The target was the large polyvalent protein-associated domain-containing protein of Sodaliphilus pleomorphus, possibly a single domain of it.

Target sequence: MIPEWVKHTWLMLQRLIRDCDYYLGCGNRCAKHLWARDEEAQITEMRKLLAELPDEYKPEWLTSKKIDVYESKMLNLQPVVL

Starting antibody Fv, numbered sequentially along each chain: VH: EVQLVESGGGLIQPGGSLRLSCAASGFTFSSYGMSWVRQAPGKGLEWVSVIDDRGNIAYADSVKGRFTISRDNSKNTLYLQMSSLRAEDTAVYYCAREKDFALDYWGQGTMVTVSS VL: DIQMTQSPFTLSASVGDRVTITCRASQSIFFFLNWYQQKPGKAPKLLIYAADNLQSGVPSRFSGSESGTDFTLTISSLQPEDFATYYCQQSSSTGFTFGQGTKVEIK

Co-folded model of the target and the binder:
């Protein structure tokens, strides 16, 4: 049985990702569409929640490398080398 | 109790435009995402669009560029502006409340018929 | 684009039967899958969210489970009010997709 706090963390991560996808797409890079209403704070929360998950509960659909790509695109940094 | 009431459906010719409304009550409207879901006569459910509590929007590929979802939190109302309507857009259109990526409350729908 | 394949399309059952409906995703959707019940002339009603969580007010005879890309709705002992059409629905950051539906009919 997966703990409820883990499921809640996964739901929150999915919400943060939806915000980033919209921000980078049709949201025209407007920070009011982000949960944190700030690009750096949004990325920080994603990293925090992912790091809090034990390895056995880390989602396969979100890695720290994918968060790095979001950060690069949202903060106009150098492209992340995969 | 949560209530969602759709209106604005009717008969329209192909290429026409129509605006649907959904009046919400019984909850803090600005705190929830909202979706439109349609169902053609005798067919299954098809998701149309979502707008979340921050104004983030997504559309089904079948309606992108033709439909525009919007909300007015001061009037507790969700809208769907439909344009370039086609016969395959004929359906009952449901308004639904989104919570945690699920549609937990639904209206009773409004019928849109696109016919010559 | 994520495809949801629901089976069976139609299921005949008797009151008291254990009913199982399956929904398969074309790729991993993790636990982001919901189940809905729709009776003729009525709006859909949420039964199960996040693969296996029972919505408030839904009878405990309904349950959900997942294994890989296969999701299952089970009705442990079918009641007369359970004859309806059931839909699965995936949720992702880019939108939602419904299965084709499964109509549960009286045998």

All structures and effects described here came from structure prediction, and binding was never measured.

## Mutant 1

Owing to heavy-chain N56S/E98T/F101L and light-chain D52S, the complex was predicted to weaken. In the starting design, Asn56 hydrogen-bonded to target Asp19 and His33, Glu98 and Asp52 formed salt bridges with target Arg18 and Lys7, respectively, and Phe101 lay against target Gln14, Arg15 and Arg18. The mutant could not be placed reliably, and no single mutation could be blamed.

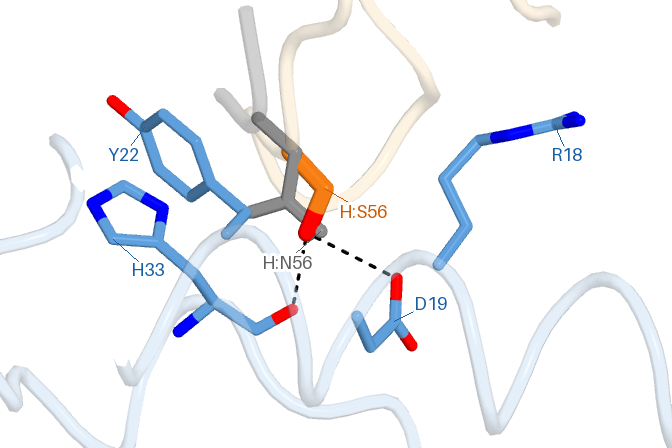
Heavy-chain N56S (old side chain gray, new orange) with target Arg18, Asp19, Tyr22 and His33 (blue). Here and below, any dashes link polar atoms that lie close in one sampled model; only those that persist from model to model count as bonds in the text.

## Mutant 2

For heavy-chain G55H, predicted binding moved upward. Like the glycine, this CDR-H2 histidine only grazed target Tyr22 and His33. Neighboring Arg54 gained packing against target Asp19 while Asn56 lost packing against His33, so any benefit may have been indirect. This mutant became the incumbent.

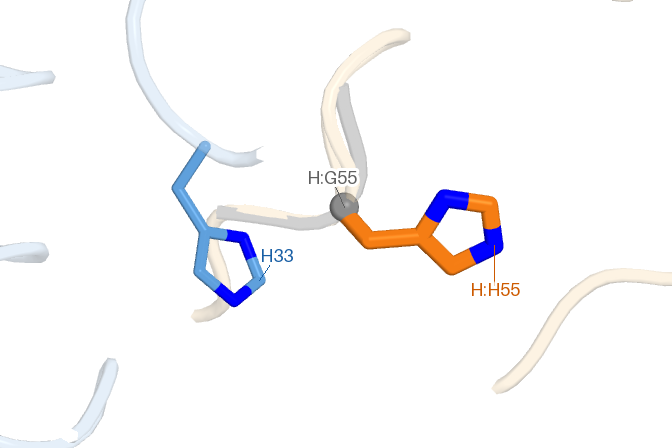
Heavy-chain G55H with target His33.

## Mutant 3

With light-chain F30M present, the modelled hold on the target loosened. Both CDR-L1 side chains contacted target Trp10, Pro59 and Trp61, but a flexible methionine perhaps matched these rings less well than phenylalanine. Heavy-chain Arg54 also lost its packing against target Asp19.

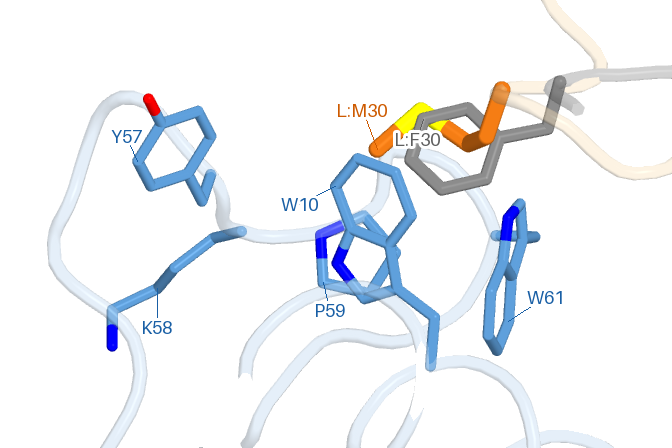
Light-chain F30M with target Trp10, Pro59 and Trp61.

## Mutant 4

Heavy-chain R54F was predicted to be indistinguishable from the incumbent and was not kept. Phenylalanine gave up the salt bridge to target Asp19 but removed a positive charge near target Arg15. It retained the backbone hydrogen bond to target His33 and added packing on Leu34 and Arg37, so gains and losses may have cancelled.

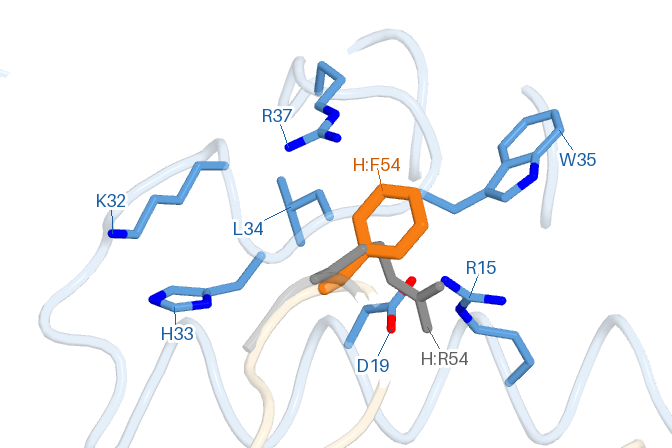
Heavy-chain R54F with target Arg15, Asp19, His33, Leu34, Trp35 and Arg37.

## Mutant 5

Owing to light-chain S28Y, the modelled complex weakened. The CDR-L1 serine had hydrogen-bonded to target Glu60, which tyrosine scarcely reached, suggesting that the short hydroxyl side chain was better placed. Heavy-chain Arg54 also stopped packing on target Arg15.

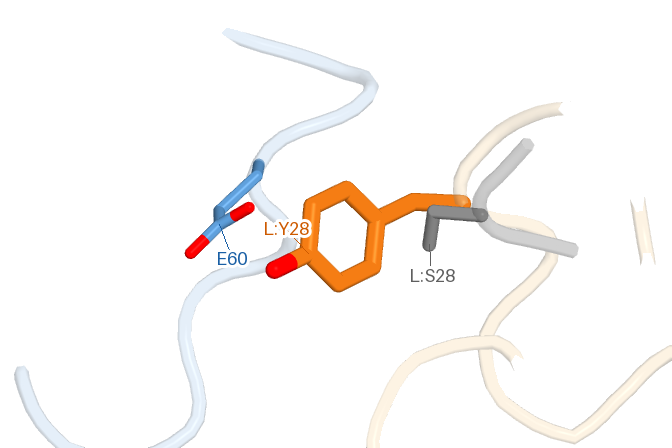
Light-chain S28Y with target Glu60.

## Mutant 6

For heavy-chain D100G with light-chain A50D/D52Q/N53D, predicted binding moved sharply downward. Asp100 had rested on target Leu11, Asp52 and Asn53 had both bonded to target Lys7, and Ala50 had no stable contact. No dependable pose emerged, and the four effects could not be separated.

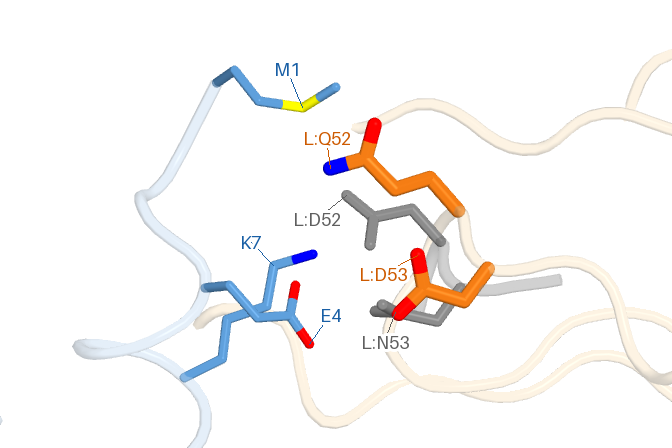
Light-chain D52Q/N53D with target Met1, Glu4 and Lys7.

## Mutant 7

With light-chain F32W present, the predicted hold loosened greatly. Phe32 of CDR-L1 had fitted against target Leu11, Gln14 and Trp61, whereas the mutant had no reliable binding pose. The larger indole probably did not fit this space.

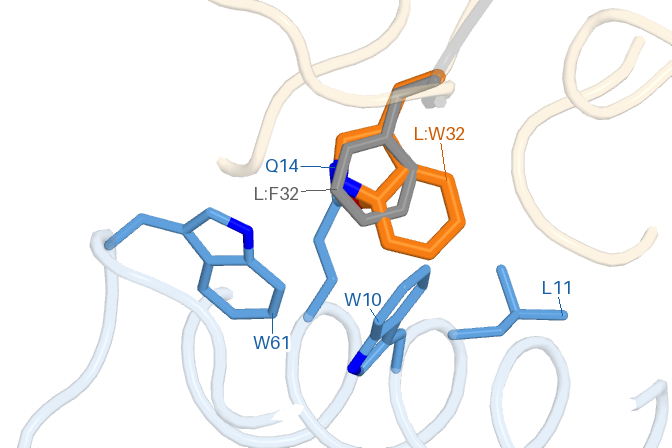
Light-chain F32W with target Trp10, Leu11, Gln14 and Trp61.

## Mutant 8

Light-chain T94Y was flagged as probably tighter in the prediction and became the incumbent. The CDR-L3 threonine had made no lasting contact, but tyrosine reached target Arg18 and Tyr22, both plausible partners for an aromatic ring. Backbone hydrogen bonds appeared from heavy-chain Ile57 to Tyr22 and from light-chain Ser92 to target Gln14, although the salt bridge between heavy-chain Asp52 and Arg18 and some light-chain Phe30 packing disappeared.

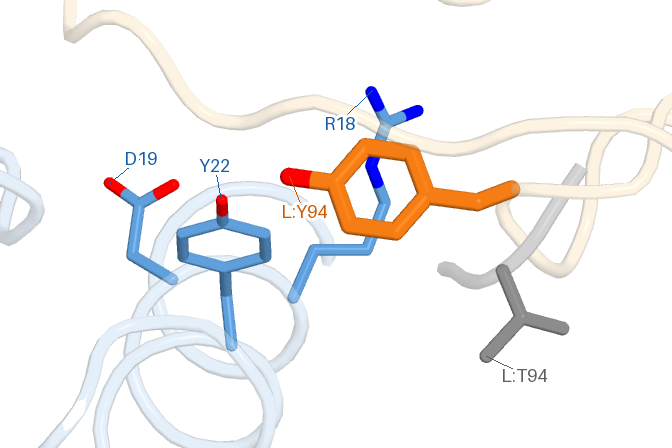
Light-chain T94Y with target Arg18, Asp19 and Tyr22.

## Mutant 9

With heavy-chain R54K, the complex was predicted to stay much as before, and arginine was retained. Lysine preserved the salt bridge to target Asp19, the backbone hydrogen bond to His33 and the packing on His33 and Trp35. As with phenylalanine, contact with this target loop did not require arginine.

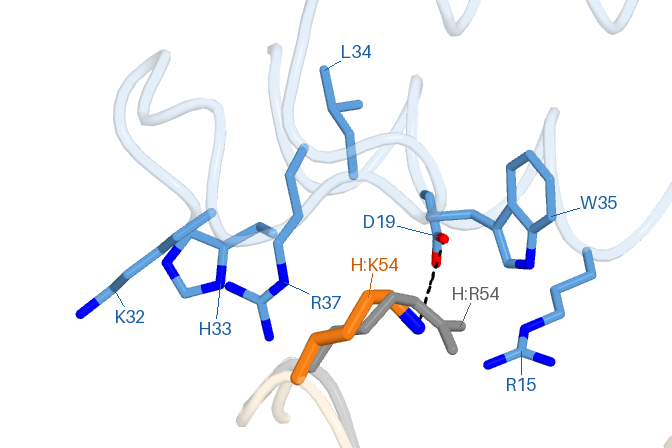
Heavy-chain R54K with target Arg15, Asp19, His33, Leu34 and Trp35.

## Mutant 10

For light-chain F96L, predicted binding showed no clear change. Either CDR-L3 side chain only brushed target Arg18, so the ring probably added little to the interface. Phenylalanine stayed.

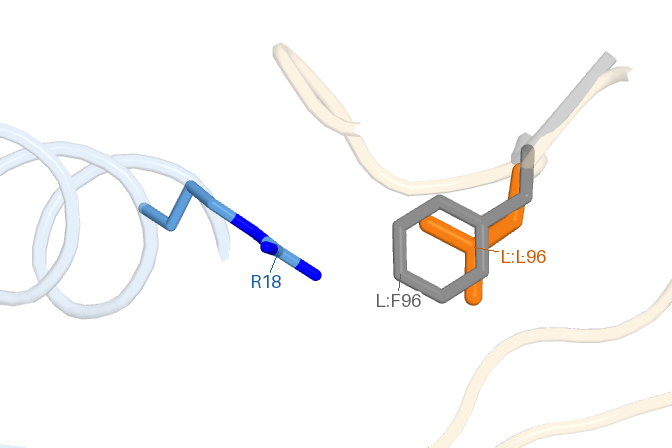
Light-chain F96L with target Arg18.

## Mutant 11

With light-chain N53S present, the modelled hold tightened, giving a new incumbent. Serine kept the CDR-L2 hydrogen bond to target Lys7, while heavy-chain Glu98 lost its salt bridge to target Arg18. These contacts did not explain the gain.

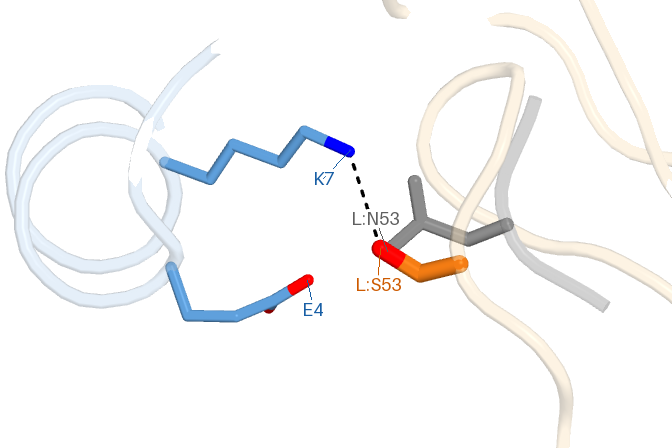
Light-chain N53S with target Glu4 and Lys7.

## Mutant 12

Heavy-chain A58Y was flagged as probably tighter in the model and was carried forward. Alanine had made no consistent contact, whereas tyrosine packed on target Tyr22, plausibly extending the surface buried by CDR-H2. Heavy-chain Arg54 and Asn56 gained contacts with target His33, and Glu98 paired with target Arg15, though light-chain Tyr94 lost its packing on target Arg18.

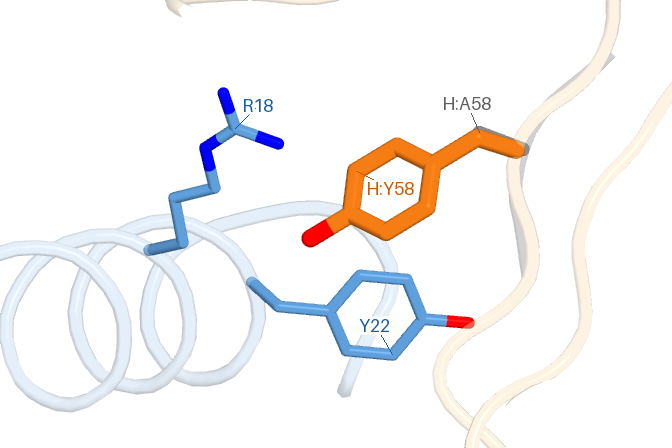
Heavy-chain A58Y with target Arg18 and Tyr22.

## Mutant 13

Owing to heavy-chain I57T/F101Q and light-chain F32T/S91G, the complex was predicted to strengthen, and all four entered the incumbent. Thr57 kept the backbone hydrogen bond to target Tyr22 and added a second bond to it. At position 101 in CDR-H3, broad packing on the target helix gave way to a hydrogen bond with Arg18. Thr32 only skimmed target Trp10 and Leu11, and Gly91 lost the serine's backbone bond to Arg18.

Heavy-chain Asp53 gained a salt bridge to target Arg15, while Arg54 left target Asp19 and bonded to the backbone of Leu34 and Trp35. The new polar contacts may have outweighed the lost packing, but no mutation could be credited alone.

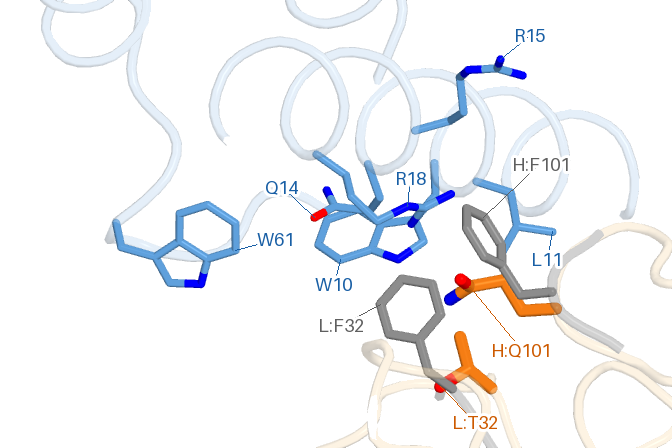
Heavy-chain F101Q and light-chain F32T with target Trp10, Leu11, Gln14, Arg15, Arg18 and Trp61.

## Mutant 14

For heavy-chain N56L, predicted binding moved downward. Asparagine had hydrogen-bonded to target Asp19 and to both the side chain and backbone of His33. Leucine occupied the same site without those bonds, and neighboring Arg54, Thr57 and Tyr58 each lost a contact. The amide therefore appeared to anchor CDR-H2.

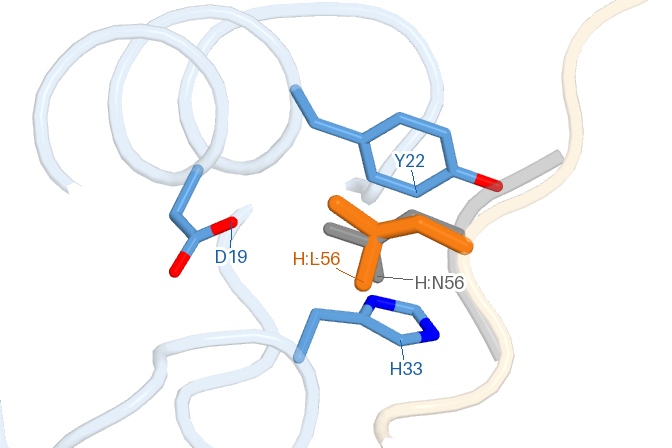
Heavy-chain N56L with target Asp19, Tyr22 and His33.

## Mutant 15

With light-chain S53D present, the predicted hold stayed about the same, and serine was kept. Its hydrogen bonds to target Glu4 and Lys7 were exchanged for a salt bridge to Lys7, an attraction perhaps offset by repulsion from Glu4.

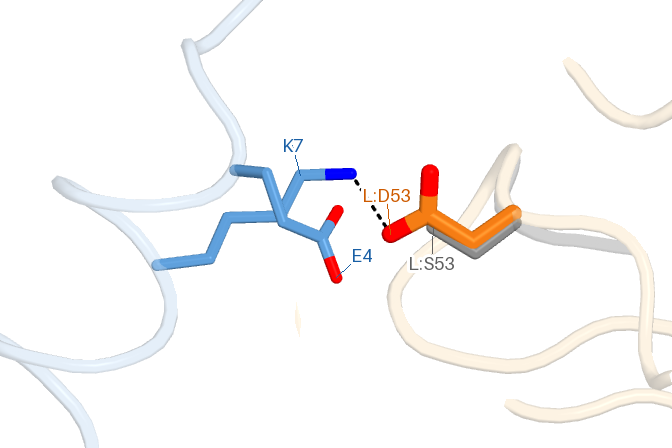
Light-chain S53D with target Glu4 and Lys7.

## Mutant 16

Light-chain D52N was modelled as comparable to the incumbent and was not adopted. The salt bridge to target Lys7 became a hydrogen bond, and the charge conflict with target Glu4 disappeared. Negative charge again seemed to offer little net benefit beside this pair.

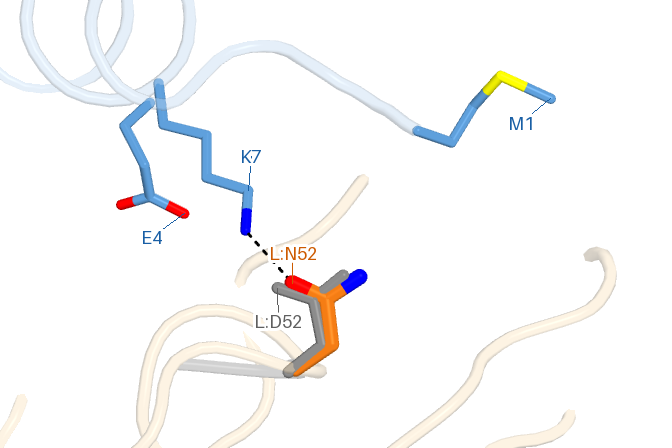
Light-chain D52N with target Met1, Glu4 and Lys7.

## Mutant 17

With light-chain A50I, the modelled complex held much as before, and alanine remained. Both residues packed on target Lys7 and bonded to it through their backbone. The extra bulk found no new partner, and light-chain Ser53 lost its bond to Lys7.

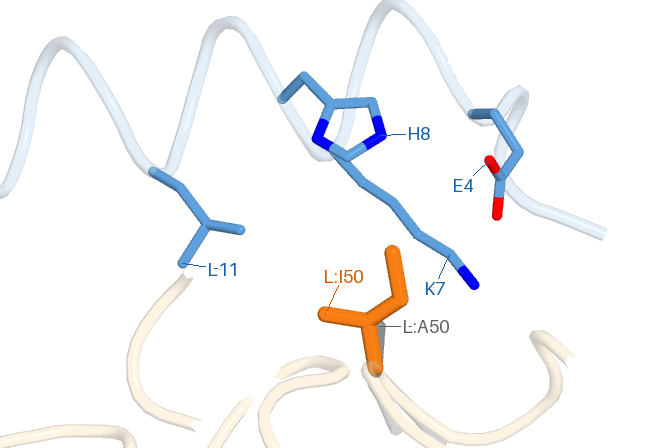
Light-chain A50I with target Glu4, Lys7, His8 and Leu11.

## Mutant 18

For heavy-chain R54T with light-chain F31D/A50P/D52Y, predicted binding moved steeply downward. Arg54 had lain along target His33, Leu34, Trp35 and Arg37, Phe31 had covered target Ile2, Lys7, Trp10 and Leu11, and Ala50 and Asp52 had engaged Lys7. No trustworthy pose was obtained. Placing a charge against the largely hydrophobic Phe31 site was one plausible cause, but it was not tested alone.

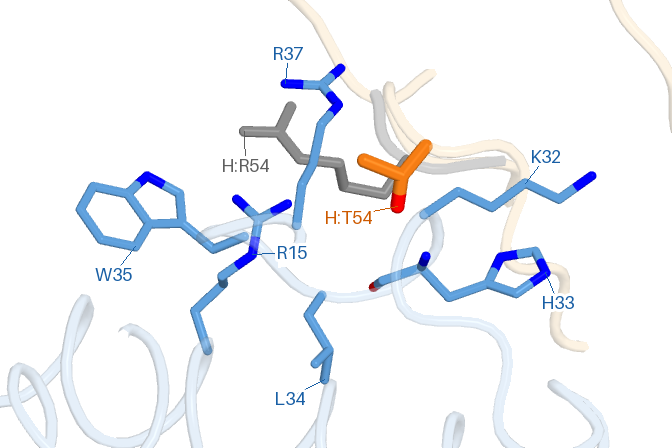
Heavy-chain R54T, overlaid on the incumbent's pose, with target Arg15, His33, Leu34, Trp35 and Arg37.

## Final design and target preferences

Mutant 13 was the best overall, with a confidently modelled interface and predicted binding far better than that of the starting design. It carried heavy-chain G55H/I57T/A58Y/F101Q and light-chain F32T/N53S/S91G/T94Y.

Final sequence: VH: EVQLVESGGGLIQPGGSLRLSCAASGFTFSSYGMSWVRQAPGKGLEWVSVIDDRHNTYYADSVKGRFTISRDNSKNTLYLQMSSLRAEDTAVYYCAREKDQALDYWGQGTMVTVSS VL: DIQMTQSPFTLSASVGDRVTITCRASQSIFFTLNWYQQKPGKAPKLLIYAADSLQSGVPSRFSGSESGTDFTLTISSLQPEDFATYYCQQGSSYGFTFGQGTKVEIK

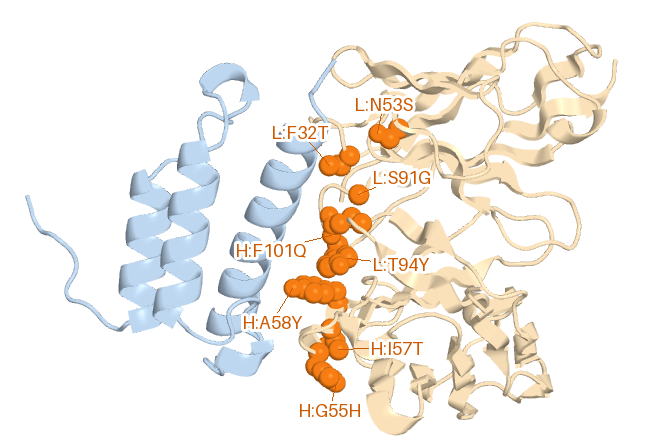
The final complex, with the target pale blue, the binder pale orange and side chains differing from the start as orange spheres.

The predictions favored a hydrogen-bonding amide at heavy-chain 56, facing target Asp19 and His33, and tyrosines at heavy-chain 58 and light-chain 94 around target Arg18 and Tyr22. Heavy-chain Thr57 and Gln101 added hydrogen bonds there, although they were tested only within a group, and His55 helped despite little contact. Heavy-chain 54 accepted arginine, lysine or phenylalanine against the target His33–Trp35 loop, while heavy-chain Asp53 paired with target Arg15.

On the light chain, the best model kept phenylalanines at 30 and 31 over target Ile2 and Trp10. Small polar residues suited positions 52 and 53 beside target Glu4 and Lys7, with serine preferred to asparagine at 53 and no clear advantage for negative charge. The predictions disfavored leucine at heavy-chain 56, tyrosine at light-chain 28, methionine at light-chain 30 and, most strongly among single mutations, tryptophan at light-chain 32.